Side-chain substitutions in a minibinder against a VRR-NUC domain-containing protein

The target was a VRR-NUC domain-containing protein.

Target sequence: MRTVVNGEWMGTEAEEQMCIFRWAAYEQARRPELALMYHVPNGGKRDIGTAKKFKLEGVKAGVPDIVLPVSRGGYHGLYIELKVGKNKPSKEQQEWLHRLEAEGYYTTWCIGSKQAIEEIQNYLQMMR

Starting binder sequence: SALEAHREIERKIEELIEGDVVFSQETFKDIREYKAKVRALGGPSSESLLEPAKKLLKILEELQ

A model of the two together, with the target as the first chain:
Amino acid sequence: MRTVVNGEWMGTEAEEQMCIFRWAAYEQARRPELALMYHVPNGGKRDIGTAKKFKLEGVKAGVPDIVLPVSRGGYHGLYIELKVGKNKPSKEQQEWLHRLEAEGYYTTWCIGSKQAIEEIQNYLQMMR
Amino acid sequence: SALEAHREIERKIEELIEGDVVFSQETFKDIREYKAKVRALGGPSSESLLEPAKKLLKILEELQ
């Protein structure tokens, strides 16, 4: 398992995701609104019966990985799709990002935890 | 008109995504900045949006 070193090397997407949320947990002392940030777990392998039940309960493919439902700069919240390495958003993931933007959310995709943390910090610095 | 350019931007974005074009982080920023101007003006119809809309549309057209 490899820890990210300033953008040249990074872990798996799951490892980078954990890095972001460890940072958020630490940073909450200074920015309590980060307690509202959460991960939408749309990945993972499940048998067909479980996947069908979750779909009926409203789980949807392509929803961005990270949600910060804190209003800033006229936006209702922040959505980030997280990628690692040379991976890029799928068509479905991009459709989610654009449709969310049309509804007034700040949306983007990021490569690795460092970029994601920078985007979150920049978002929180906008005016209320 | 600014409204016509705006509608063309929306059509082009949908076309590019359907064609499996992945927008760079910079293109996402360009789209976001344009839409922020639209929201600040209360909609896409203001003539002051014509040049920003044309600029974004050129960027999108180059992505095919």
């Amino acid at each position: 398992m490899r820890t990210v070193v300033n953008g040249e090397w990074m872990g798996t997407e799951a490892e980078e995701q954990m890095c972001i949320f460890r940072w958020a947990a630490y940073e909450q002392a200074r920015r309590p609104e980060l307690a509202l940030m959460y991960h939408v777990p749309n990945g993972g392998k499940r048998d067909i019966g479980t996947a069908k039940k979750f779909k009926l309960e409203g789980v949807k493919a392509g929803v961005p990985d990270i949600v910060l439902p804190v209003s800033r700069g006229g936006y209702h919240g922040l959505y980030i799709e997280l990628k690692v390495g040379k991976n890029k958003p799928s068509k479905e993931q991009q459709e989610w990002l654009h449709r969310l933007e049309a509804e007034g959310y700040y949306t983007t995709w990021c490569i690795g935890s460092k970029q994601a943390i920078e985007e979150i910090q920049n978002y929180l610095q906008m005016m209320r | 008109s600014a409204l016509e350019a705006h509608r063309e931007i929306e059509r082009k974005i949908e076309e590019l995504i359907e064609g499996d074009v992945v927008f760079s982080q910079e293109t996402f920023k360009d789209i976001r900045e344009y839409k922020a101007k639209v929201r600040a003006l209360g909609g896409p119809s203001s003539e002051s949006l014509l040049e920003p809309a044309k600029k974004l549309l050129k960027i999108l057209e180059e992505l095919q």

All structures and binding effects described here were computed, and none was measured.

1. The first trial put threonine in place of the binder's Val21 and tyrosine in place of Arg32. Val21, in a loop, hydrogen-bonded through its backbone to the target's Gln94. Arg32, in the second helix, lay against the target's Tyr75 and Tyr106 and hydrogen-bonded to Tyr106 and the Thr107 backbone. Predicted binding was much weaker, and no reliable pose emerged. A rigid ring may have been a poor replacement for arginine's flexible reach.

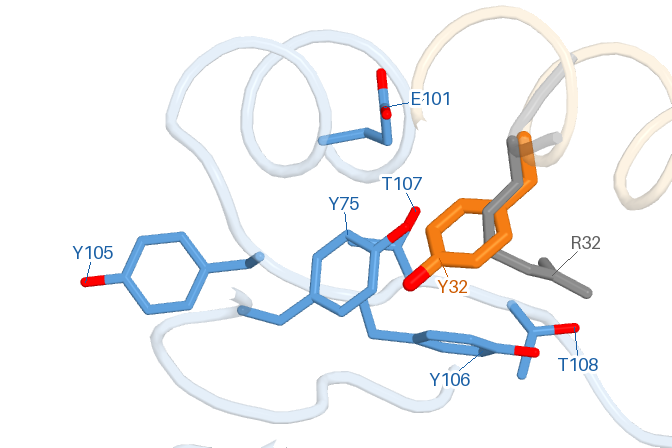
Tyrosine in place of Arg32 near target Tyr75, Tyr106 and Thr107, with the old side chain gray, the new one orange and target residues blue. These views use one predicted model apiece and draw its polar contacts as dashes; a bond that most other predictions lack is treated as absent in the text.

2. Next came threonine in place of the binder's Asp20, a loop residue that grazed target Lys91, and aspartate in place of Phe28, which rested on target Leu97 and Trp109 from the second helix. The pair was predicted to diminish binding greatly, leaving the placement uncertain. Putting a charge against that hydrophobic patch was probably costly.

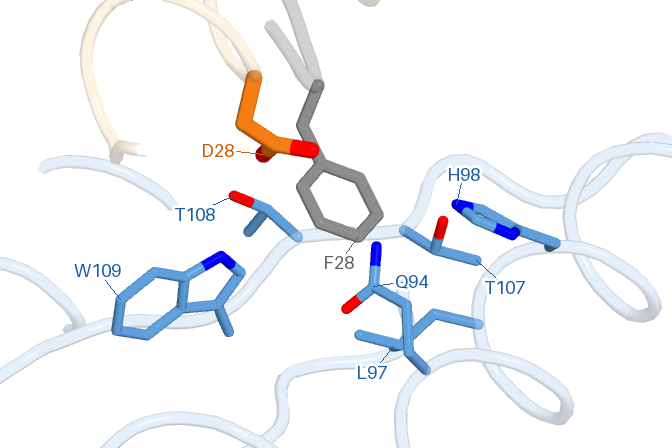
Aspartate in place of Phe28, beside target Leu97 and Trp109.

3. The binder received serine in place of Ile13, leucine in place of Phe23 and glutamate in place of Gln25. On the target, Ile13 touched His98, the Phe23 backbone bonded to Gln94 and Trp109, and Gln25 bonded to Gln115 and the Trp109 backbone. This variant was expected to be a far weaker binder and had no dependable pose. Serine offers little packing surface, and glutamate lacks glutamine's side-chain hydrogen-bond donor, so either could have mattered.

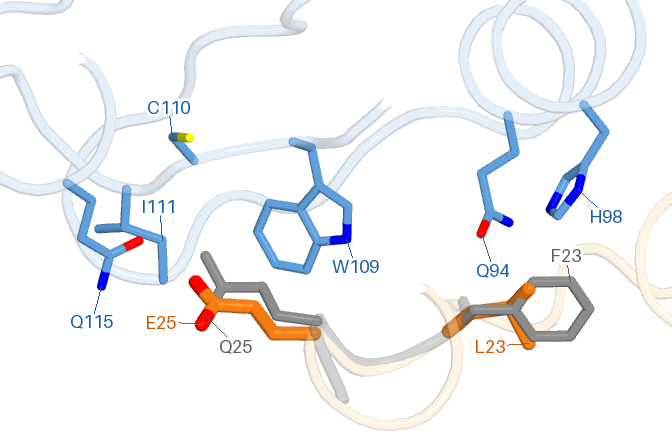
Glutamate in place of Gln25 and leucine in place of Phe23, overlaid on the earlier pose near target Gln94, Trp109 and Gln115.

4. This trial combined valine in place of the binder's Ile13, leucine in place of Ile31 and tyrosine in place of Arg32. Ile13 met target His98, Ile31 had no lasting partner, and Arg32 held target Tyr106 and Thr107. The set was predicted to be very harmful, and docking was uncertain. Losing Arg32 was again a suspect, though it had not been changed alone.

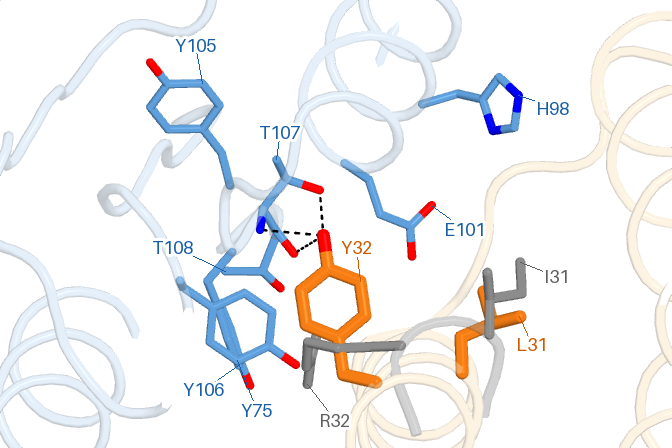
Tyrosine in place of Arg32 and leucine in place of Ile31, near target His98, Glu101 and Tyr106.

5. Leucine went in place of the binder's Phe23, whose backbone bonded to target Gln94 and Trp109, and tryptophan in place of Phe28, which sat on target Leu97 and Trp109. Predicted binding was much stronger, and this design became the current lead. Leu23 kept the backbone bonds. Trp28 lay against Leu97 and His98, while the binder's Val22 lost touch with Gln94. The larger ring may have covered the target's helix better, but the credit could not be divided between the substitutions.

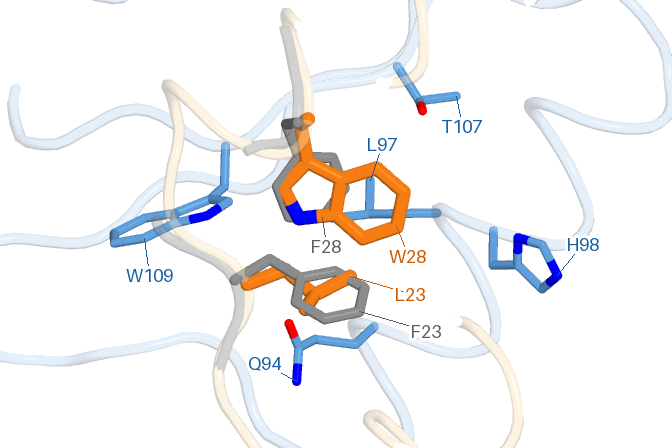
Tryptophan in place of Phe28 and leucine in place of Phe23, near target Gln94, Leu97, His98 and Trp109.

6. The current lead was given leucine in place of Glu10, which hydrogen-bonded to target His98, and glutamate in place of Lys35, which formed a salt bridge with target Glu101. Together they were predicted to diminish binding sharply, and the pose was unreliable. Leucine's side chain cannot hydrogen-bond, and the new glutamate would probably have repelled Glu101.

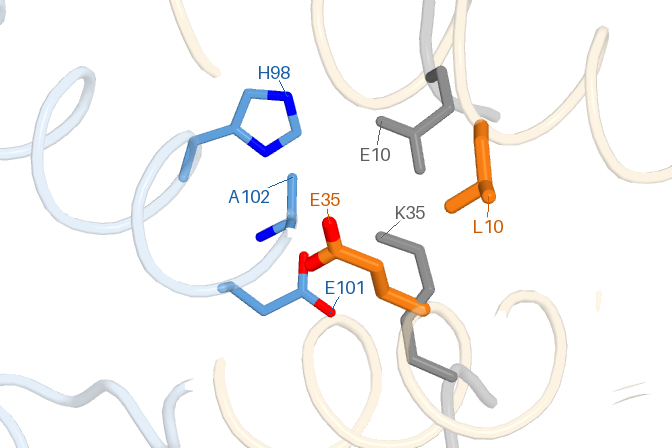
Glutamate in place of Lys35 and leucine in place of Glu10, overlaid on the earlier pose near target His98 and Glu101.

7. Serine was tried in place of the binder's Ile17, with tryptophan in place of Arg32. From the first helix, Ile17 nestled among target Lys91, Gln94, Glu95 and His98, while Arg32 bonded to target Tyr106 and Thr107. A far weaker binder was expected, with no trustworthy placement. Serine was probably too small to fill isoleucine's space, and tryptophan was unlikely to reproduce arginine's bonding.

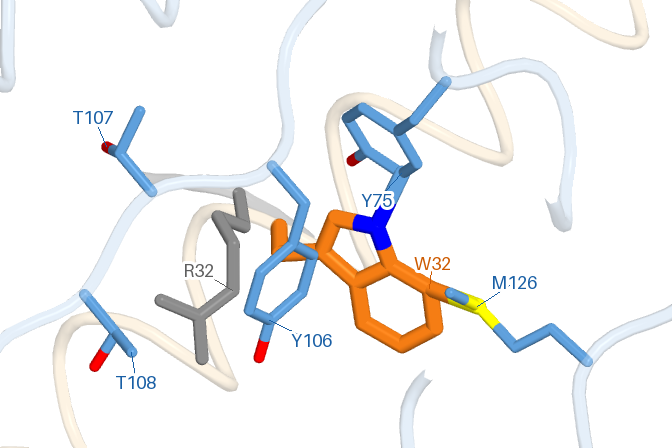
Tryptophan in place of Arg32, near target Tyr75, Tyr106 and Thr107.

8. Here tyrosine stood in place of both the binder's Asp20, at the fringe of target Lys91, and Arg32, bonded to target Tyr106 and Thr107. Predicted binding was much weaker. Tyr20 leaned on Lys91, and Tyr32 touched the target's Tyr75, Glu101, Tyr106 and Thr107, hydrogen-bonding to the last. However, the bond to Tyr106 disappeared, as did one from the binder's Arg39 to Tyr75. Broader contact apparently did not make up for the lost bonds or the altered charges.

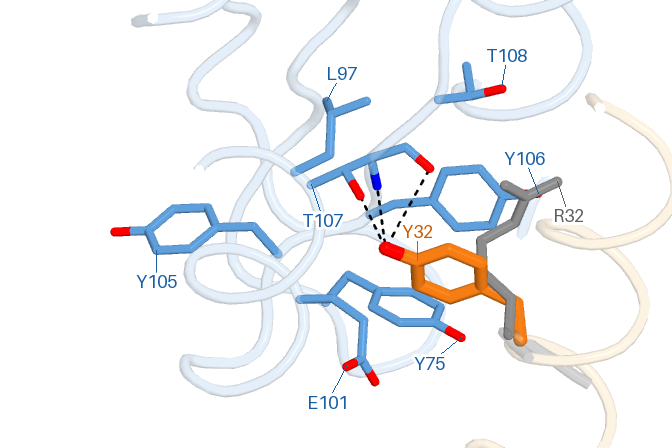
Tyrosine in place of Arg32, among target Tyr75, Glu101, Tyr106 and Thr107.

9. This trial set phenylalanine in place of the binder's Ile17, which packed along the target helix from Lys91 to His98, and lysine in place of Glu18, which paired with target Lys91 but sat near the like-charged Glu95. The combination was predicted to be very harmful. Phe17 no longer touched Lys91, and Lys18 bonded to it through the backbone. The binder's Ile13 left His98, although Glu14 gained a hydrogen bond there and Trp28 reached target Trp109. The bulky ring may have shifted the first helix.

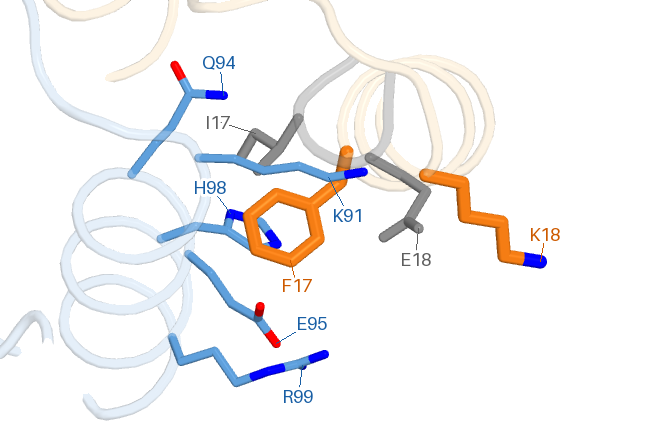
Phenylalanine in place of Ile17 and lysine in place of Glu18, near target Lys91, Glu95 and His98.

10. Lysine was put in place of the binder's Glu14, which brushed target His98, and glutamine in place of Leu23, whose backbone bonded to target Gln94 and Trp109. Predicted binding was weaker. Lys14 found no steady partner. Gln23 hydrogen-bonded to Gln94 and His98, but the loop's backbone bonds from positions 21 and 23 were lost. A polar side chain may have pulled the loop out of register.

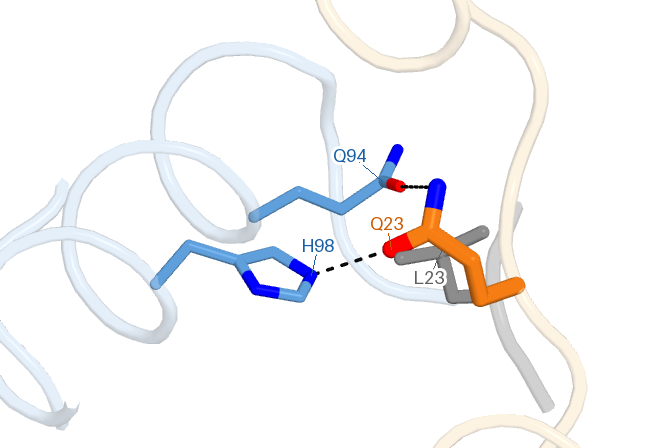
Glutamine in place of Leu23, beside target Gln94 and His98.

11. The binder took valine in place of Ile9, lysine in place of Glu18 and tyrosine in place of Ile31. Neither isoleucine had steady contact with the target, and Glu18 lay between target Lys91 and Glu95. These substitutions were predicted to boost binding greatly, and the variant became the current lead. Val9 stayed off the interface, and the Lys18 backbone bonded to Lys91. Tyr31 packed against target His98 and Glu101 and hydrogen-bonded to His98. The binder's Val22, Gln25 and Trp28 also gained packing on target Pro89, Ile111 and Trp109, respectively. Tyrosine plausibly filled unused space, and lysine may have relieved repulsion from Glu95, although it had also been in the ninth trial's poorer variant.

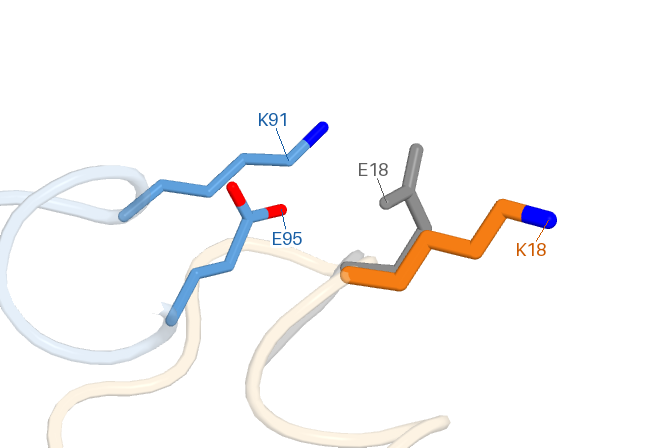
Lysine in place of Glu18, near target Lys91 and Glu95.

12. Two starting residues returned to the binder: phenylalanine in place of Leu23, backbone-bonded to target Gln94 and Trp109, and isoleucine in place of Tyr31, which engaged target His98 and Glu101. The result was expected to be a much weaker binder. Phe23 preserved the backbone bonds, but Ile31 made no lasting contact, and the binder's Val22 left target Pro89. This suggested that Tyr31 mattered, without excluding a role for Leu23.

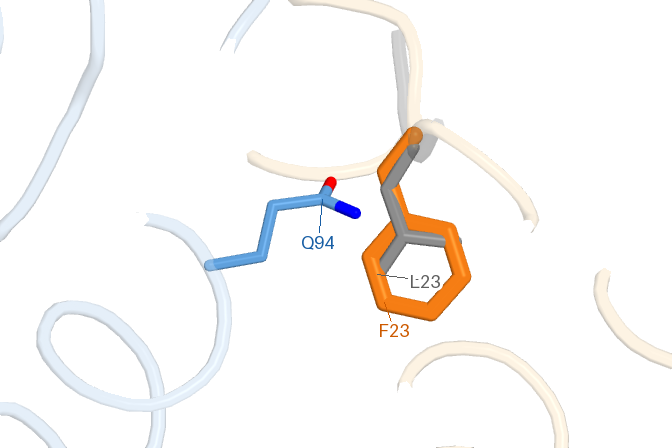
Phenylalanine in place of Leu23, beside target Gln94.

13. In the binder's first helix, aspartate went in place of Glu10, which hydrogen-bonded to target His98, and glutamate in place of Ile13, which packed against it. Predicted binding was far weaker, with the pose unresolved. Aspartate may have been too short to reach, and glutamate put a charge where a nonpolar contact had been.

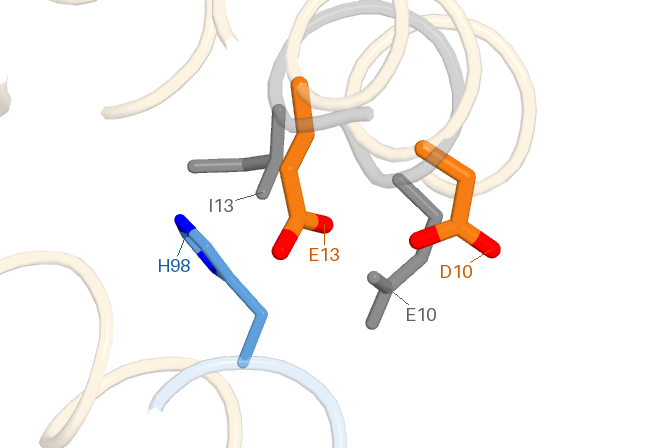
Glutamate in place of Ile13 and aspartate in place of Glu10, near target His98.

14. This variant carried methionine in place of the binder's Val21, alanine in place of Ser24 and isoleucine in place of Arg32. On the target, the Val21 backbone bonded to Gln94, Ser24 skimmed Trp109, and Arg32 held Tyr106 and Thr107. The trio was predicted to be very harmful and gave no credible pose. Isoleucine could not supply arginine's side-chain hydrogen bonds, though the loop changes may also have contributed.

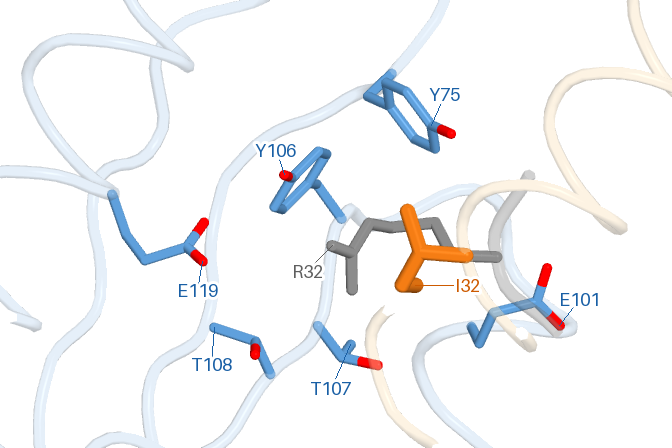
Isoleucine in place of Arg32, overlaid on the earlier pose near target Tyr106 and Thr107.

15. Tyrosine was placed in place of the binder's Val22, which touched target Lys88 and Pro89, and asparagine in place of Arg39, now salt-bridged to target Glu101. They were predicted to diminish binding substantially. Tyr22 kept Lys88 but exchanged Pro89 for target Trp109. Asn39 made no steady contact, and the binder's Lys35 also lost its salt bridge to Glu101. Leaving that acid without its positive partners was a likely cause.

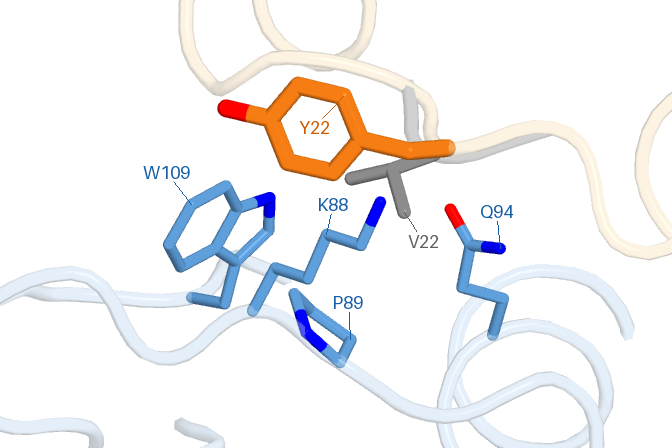
Tyrosine in place of Val22, near target Lys88, Pro89 and Trp109.

16. The binder received leucine in place of Ile13, tryptophan in place of Val22 and phenylalanine in place of Trp28. On the target, Ile13 touched His98, Val22 touched Lys88 and Pro89, and Trp28 spanned Gln94, Leu97, His98 and Trp109. Predicted binding was much weaker, and no convincing pose was found. The smaller ring at position 28 may have covered less surface, while tryptophan may have crowded the loop.

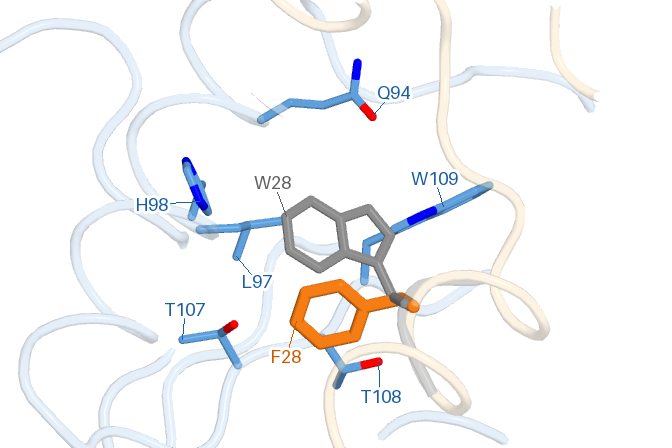
Phenylalanine in place of Trp28, overlaid on the earlier pose near target Leu97, His98 and Trp109.

The best design came from the eleventh trial and carried Val9, Lys18, Leu23, Trp28 and Tyr31. Its interface was modelled with confidence, and its predicted binding was far stronger than that of the starting design.

Final binder sequence: SALEAHREVERKIEELIKGDVVLSQETWKDYREYKAKVRALGGPSSESLLEPAKKLLKILEELQ

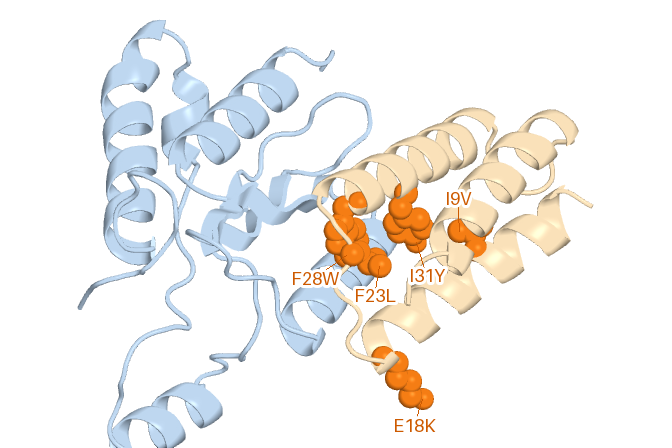
The final complex, with the target pale blue, the binder pale orange and side chains that differ from the start as orange spheres.

Because substitutions always came in groups, the preferences at single positions remain inferences. The predictions favored a binder that surrounded the target's His98 and also gripped the strand running from Tyr106 to Ile111. At the center, they favored large aromatics: the binder's Trp28 over target Leu97, His98 and Trp109, and Tyr31, whose ring and hydroxyl suited His98 and Glu101. The binder's first helix did best with isoleucines at 13 and 17 and a long acidic side chain at 10. Its loop did best with moderately sized nonpolar residues at 21 to 23 and backbone bonds to target Gln94 and Trp109. Along the second helix, the predictions favored hydrogen-bond donors, Gln25 and Arg32, facing the target's strand, and positive charges, Lys35 and Arg39, facing its Glu101.

They disfavored variants that replaced Arg32, put acids at binder positions 13, 25, 28 or 35, or put bulky rings at 17 or 22. Extra contacts were no guarantee of stronger predicted binding when existing hydrogen bonds and salt bridges were lost.